# Minibinder edits against an Actinomycetes methyltransferase domain

The binder covered a patch of the target made of a helix, the loop and strand that follow it, and a neighbouring loop. The target was a methyltransferase type 11 domain-containing protein from Actinomycetes, and the binder was a helical protein of 84 residues. All structures, and every judgement of whether an edit strengthened, weakened or maintained binding, came from computation rather than measurement.

Target sequence: MKMLHVDEDELWRETLVGLSGEVVELGCRDGRTFPTYPAAVTGVHAFEPDPLLRHRARAVAAWTATPVWVRDDPVEALPLDTASIDGAVLHLLLSRCPDPAVVVAELARVVRTSGRLVILEHAGSDDPDALAAVRAGGFSVDTWRTHDPAGLRVVAGAIRAAR

Starting binder: MSLEEKVIRKAIKFAKRASESDDFEAFYQWTQLKALVKQGNYEPAKEFLRKHGFDSPEERELMIEFLSHASFLERMALLYEAAR

Co-folded model of the target and the binder:
């Protein structure tokens, strides 16, 4: 029980280990994920609607080895080219959006064919709407995996369908 | 003061300035430097460092080596916390 915070960072590293290249993170909050990105990730474009959280996230980004661009742009209109992103992280954002379909459509636009999607959840979050929303937006989700040895819930395995 | 200590002090100063919310240009510059090193674009990284107070070639080479290792930034973060 008393090891939960240490185990959480390691669990995130294990979940993010398959990511490489340019990554978009939607809902980066205060940037706790930034130190856990694998070395194969060359850059992260992070978006967070809450300006106070963005401020804190920039501080974390500044001290993180991975180059992380914490952007002011809205998540509904990403300043990224179509199919320019190798992987995506969706971090409990959709419940905070008035129109999740618009956000998922932008995500589907910027992520390349066969790009990897990771969904990060906390223990006790049973929001199947995020998984349903990404499937409706054109992501193929082969498996839903929950890894929770410490009460933390992490979902991985969504892959953008070809074309 | 050793070359390593000089470079670490300059790196902390730059990273500290980049972490301020009101200085998006400093944040952009620091993030871009890290990206250049990550991409292996060492000549533009050296030119950036020369323009930002890394006066000798030895300082610039050492800074690029430091930015290539994640443990360096973790050590800098600890020093920043200690200096707050």

In the starting model, the binder's helix 2 lay across target R58 to V70, while helices 1 and 5 met target W63. Each mutant was made from the running best and compared with it. Edited positions always belong to the binder.

Mutant 1. F27H ranked far worse than the starting design. In helix 2, F27 had packed against target R58, A61 and V70. With the smaller, more polar histidine, no reliable complex was predicted, so there were no new contacts to examine.

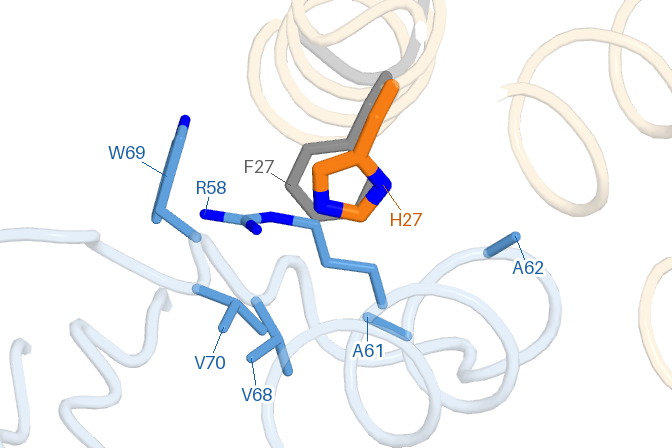
F27H near target R58, A61, W69 and V70, with the old side chain gray, the new one orange and target residues blue. Dashes in these pictures mark polar contacts in a single prediction; some don't hold up in repeat predictions, and the text doesn't count them.

Mutant 2. K16R with K34E sent computed binding far down. K16, in helix 1, had only grazed target W63, whereas K34, in helix 2, had hydrogen-bonded to the backbone of target A61 and T64. The mutant's placement was uncertain. Glutamate cannot donate hydrogen bonds to backbone carbonyls, which made K34E a plausible but unproven cause.

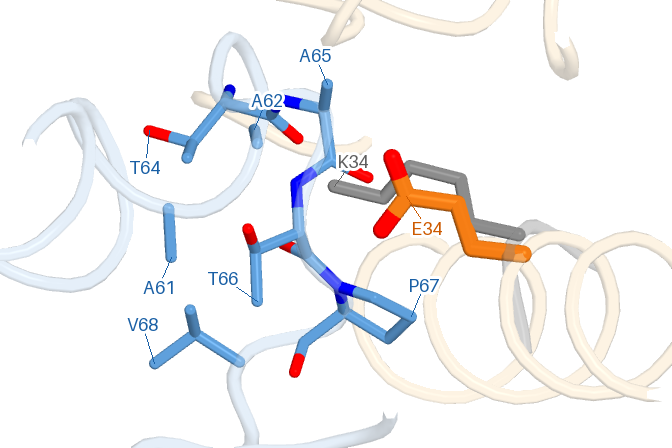
K34E beside target A61, T64 and P67, with the mutant laid onto the earlier pose.

Mutant 3. K16F and M76Y together scored far below the running best. M76, in helix 5, had rested against target W63, and K16 lay at that residue's edge. No dependable pose emerged. Two added aromatic rings may have crowded the tryptophan, though their effects could not be separated.

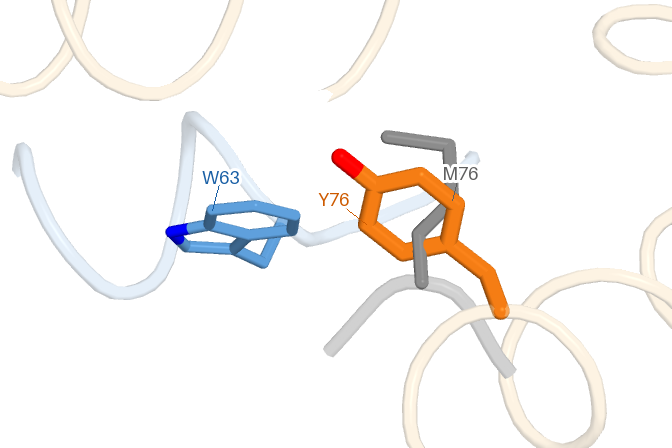
M76Y beside target W63, with the mutant laid onto the earlier pose.

Mutant 4. W30I with T31L was predicted to be strongly deleterious. In helix 2, W30 had packed on target A62 and hydrogen-bonded to its backbone, while T31 sat against target P67, V68 and W69. The mutant could not be placed with confidence. Both replacements lacked a side-chain hydrogen-bond donor, which may have mattered beside exposed backbone.

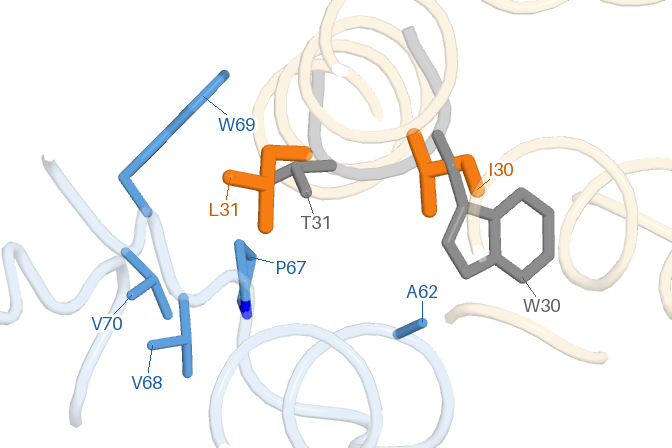
W30I and T31L near target A62, P67, V68 and W69, with the mutant laid onto the earlier pose.

Mutant 5. A18I ranked far worse. The helix 1 alanine had made only glancing contact with target A62, and the isoleucine version had no trustworthy pose. A branched side chain may have been hard to accommodate in these surroundings.

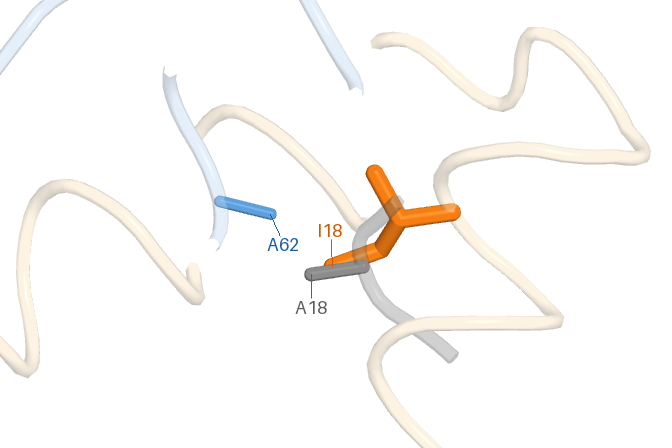
A18I beside target A62.

Mutant 6. With T31G and Q32V, computed binding fell steeply. Both original residues had touched target W69, and the mutant gave no convincing complex. Glycine removed the side chain at 31, and both replacements are relatively poor helix formers, so helix 2 may also have been weakened.

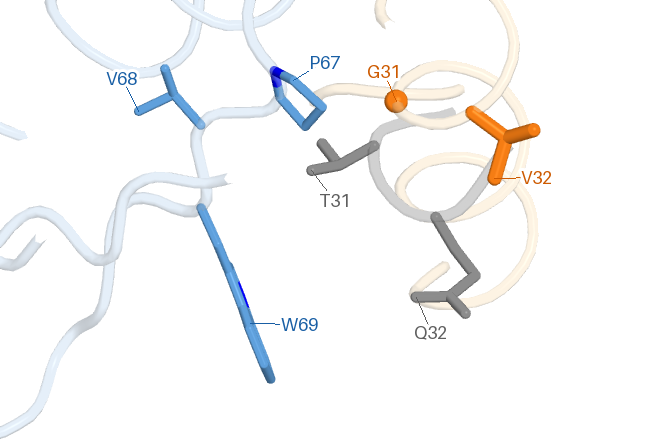
T31G and Q32V near target P67, V68 and W69.

Mutant 7. F27H with K38R ranked better and became the running best. H27 kept the packing on target R58 and V70, traded A61 for W69, and hydrogen-bonded to the V70 backbone. Further along helix 2, K38 had bonded to the backbone of target A39; R38 bonded to that of V41, still touched T42 and added packing on P67. Binder T31 also gained a hydrogen bond to the target V68 backbone. Since F27H alone had fared badly, arginine may have steadied a pose in which histidine could pair with the strand. K38R was never tried alone.

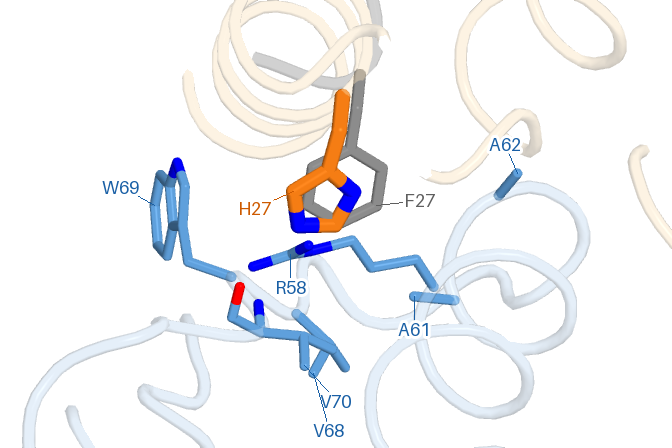
F27H among target R58, A61, W69 and V70.

Mutant 8. A15F with F24L scored far below the new running best. F15, in helix 1, touched target W63 as alanine had, but L24, in helix 2, lost the phenylalanine's packing on target R58. Binder K34, R38 and Y80 lost packing too, suggesting a shift across the interface that neither edit could be singled out for.

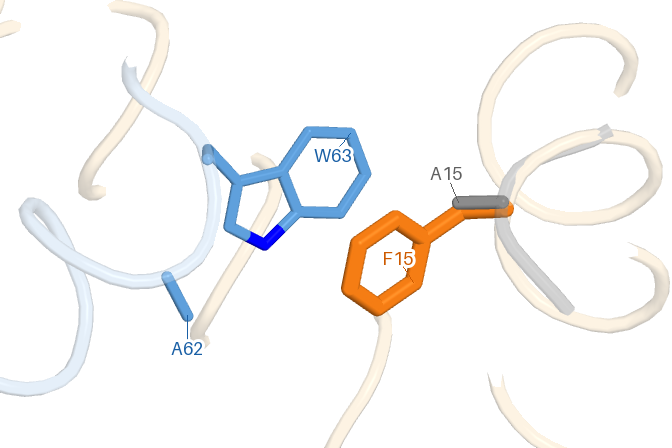
A15F near target A62 and W63, with the old binder laid onto the new pose.

Mutant 9. T31Q was predicted to be neutral and was not kept. Glutamine preserved the hydrogen bond to the target V68 backbone and the packing on V68 and W69, exchanging P67 for A61. Binder Y28 and K34 gained hydrogen bonds without improving the ranking. Either polar side chain apparently suited this strand edge.

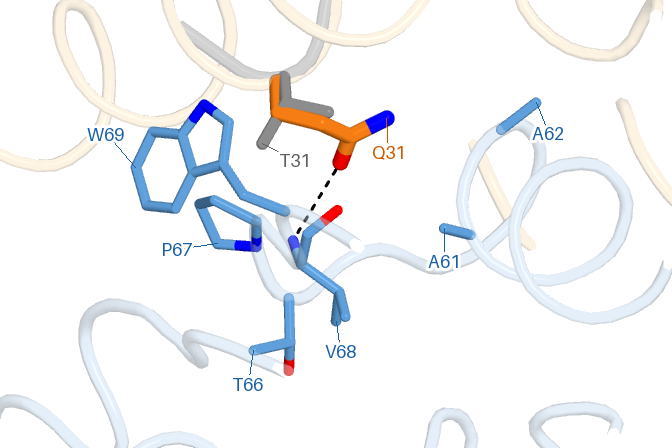
T31Q beside target A61, P67, V68 and W69.

Mutant 10. S19D with Q32M drove computed binding far down. S19, in helix 1, had packed on target A59, and Q32 had by now only brushed target W69. Neither replacement held a steady contact. A charged aspartate may have been unwelcome against a nonpolar surface, but it was not tested separately.

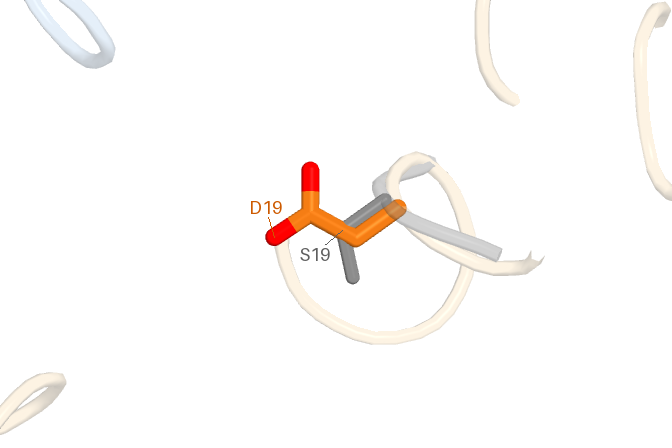
S19D, with the old binder laid onto the new pose and no target residue close enough to draw.

Mutant 11. A77K raised computed binding and was carried forward into the running best. This helix 5 position packed on target W63 both before and after. Lysine's long chain could cover more of the ring, and its charge might interact with the aromatic face, although the contacts did not establish either explanation.

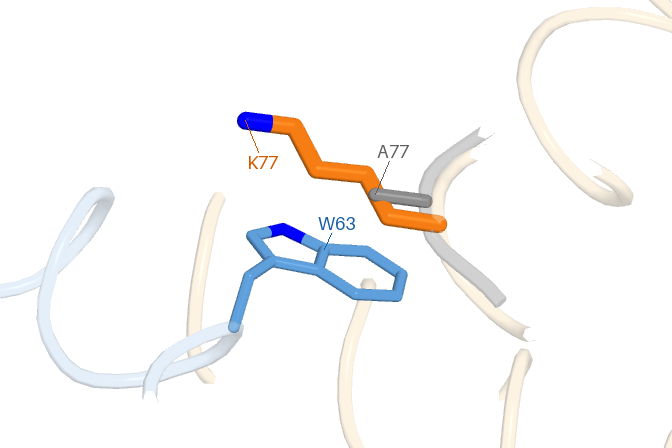
A77K beside target W63.

Mutant 12. A18L was predicted to be strongly deleterious. Alanine had lightly touched target R58 and A62, and leucine packed properly on A62. The contacts did not explain the drop, but, as with A18I, enlarging this residue on its own fared badly.

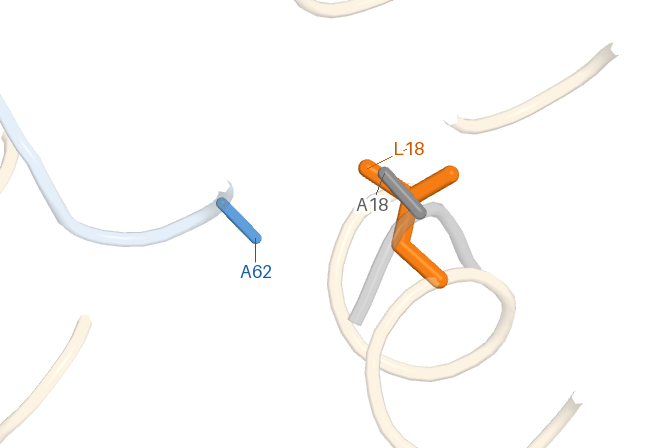
A18L beside target A62.

Mutant 13. K34H ranked worse. Lysine's hydrogen bonds to the backbone of target A61 and T64 gave way to one with A65, while packing on P67 remained. Binder R38 lost its packing on target T42, and binder L73 on target W63. Lysine's reach and positive charge probably suited the carbonyls at the end of the target helix better.

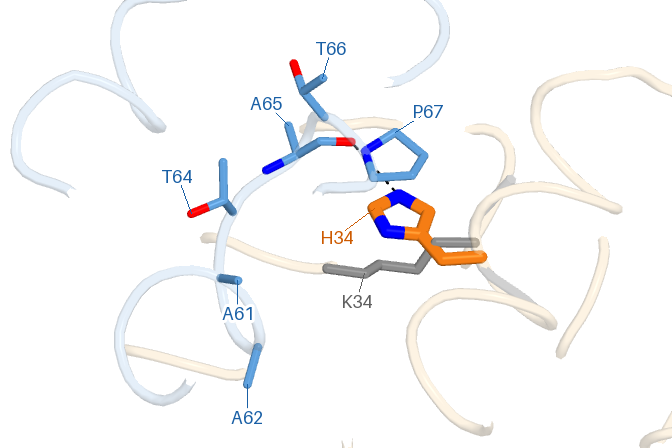
K34H near target A61, T64, A65 and P67.

Mutant 14. A18I with F24Q left computed binding about unchanged, and neither edit was kept. I18 packed on target R58 and A62, and Q24 retained contact with R58. Binder D22 gained a salt bridge to R58 and packing on target H55, while binder Y28 bonded to the target V70 backbone. These gains may have offset a cost of isoleucine, but both the partner edit and the background differed from mutant 5.

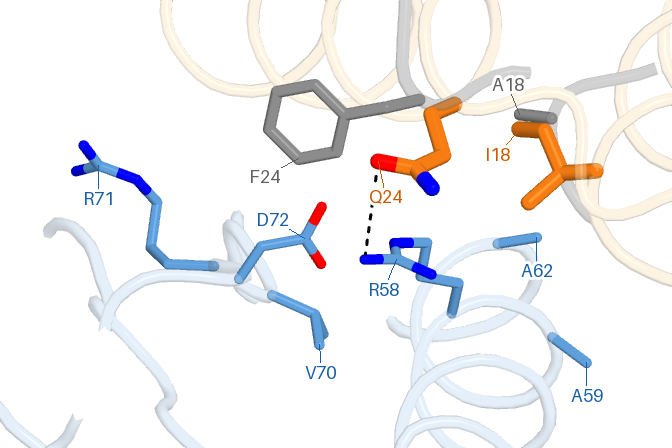
A18I and F24Q near target R58, A62 and V70.

Mutant 15. F24K with K77L scored far below the running best. K24 made no lasting contact, possibly because target R58 repelled it. L77 sat on target A59 and V60 instead of W63, and binder H27 lost its packing on target V70. The binder seemed to have shifted, and either edit could have been responsible.

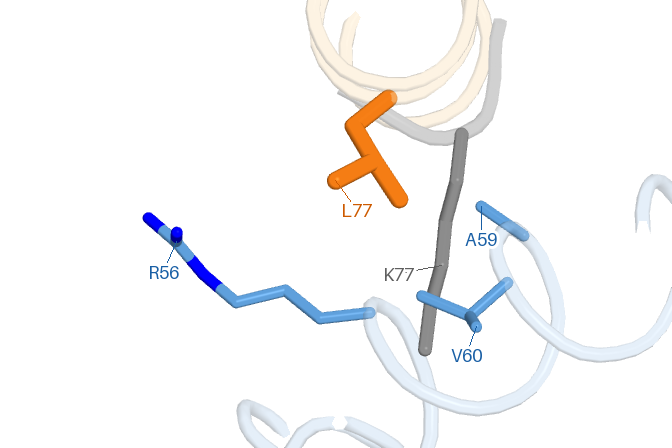
K77L near target R56, A59 and V60, with the old binder laid onto the new pose.

Mutant 16. R38N ranked about level, so arginine stayed. R38 had bonded to the backbone of target V41 and A65 and packed on T42 and P67, whereas asparagine bonded only to the T42 backbone. Arginine's wider network was apparently dispensable in this background.

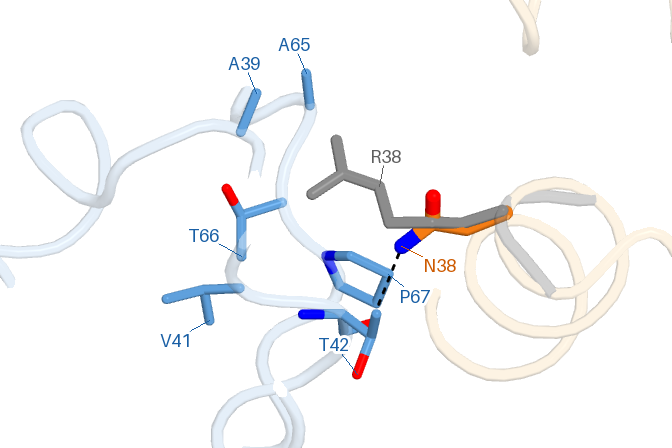
R38N near target V41, T42, A65 and P67.

Mutant 17. Y28F was predicted to be neutral and was set aside. Both rings packed from helix 2 onto target W69, suggesting that the hydroxyl added little.

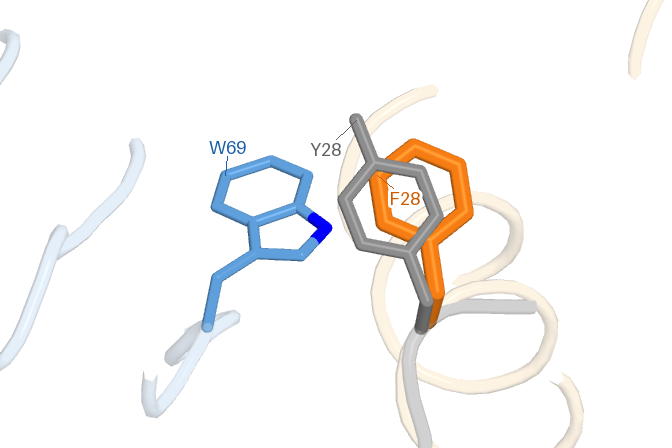
Y28F beside target W69.

Mutant 18. With S19R, computed binding went far down. Arginine touched target A59 and W63 just as serine had, so the contacts offered no explanation. Together with S19D, the result hinted that this site disfavored charge or extra size.

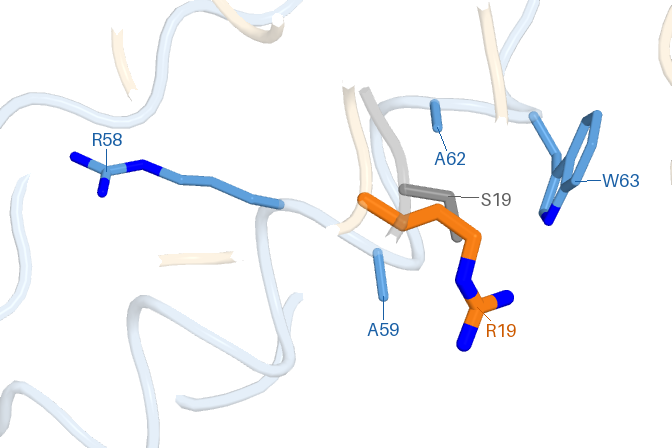
S19R near target R58, A59, A62 and W63.

The overall best was mutant 11, carrying F27H, K38R and A77K. It ranked far better than the starting design, and its interface was predicted with confidence.

Final binder: MSLEEKVIRKAIKFAKRASESDDFEAHYQWTQLKALVRQGNYEPAKEFLRKHGFDSPEERELMIEFLSHASFLERMKLLYEAAR

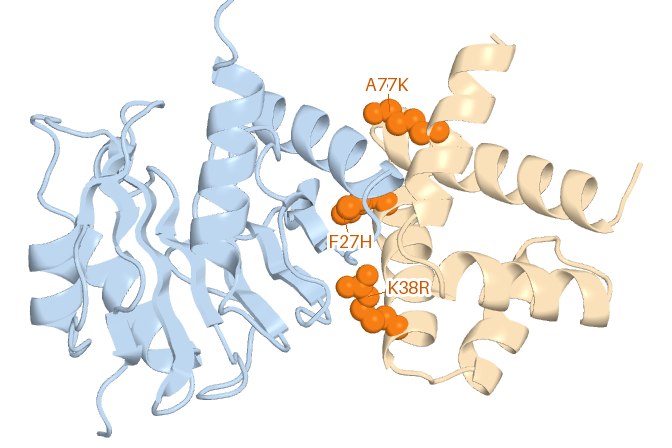
The final complex, with the target pale blue, the binder pale orange and side chains that differ from the start as orange spheres.

Overall, the predictions favored a binder that surrounded target W63 and offered hydrogen bonds to the nearby backbone. Binder A15, S19, L73, M76, K77 and Y80 lined the tryptophan, with lysine preferred to alanine at 77 and small, uncharged serine favored at 19. Along helix 2, W30 and K34 bonded to the end of the target helix, and H27 and T31 to the strand. Histidine at 27 depended on context, having been adopted only alongside K38R. Polar alternatives were tolerated at 31 (glutamine) and 38 (asparagine), and either tyrosine or phenylalanine at 28 served against target W69. Position 24 kept contact with target R58 as phenylalanine or, alongside A18I, glutamine.

The predictions argued against replacing K34, putting a charge at 19, or enlarging A18 on its own. Aromatics at 15, 16 or 76, leucine or lysine at 24, and loss of the donors at 30 and 31 also deserved caution, although those edits were seen only in pairs.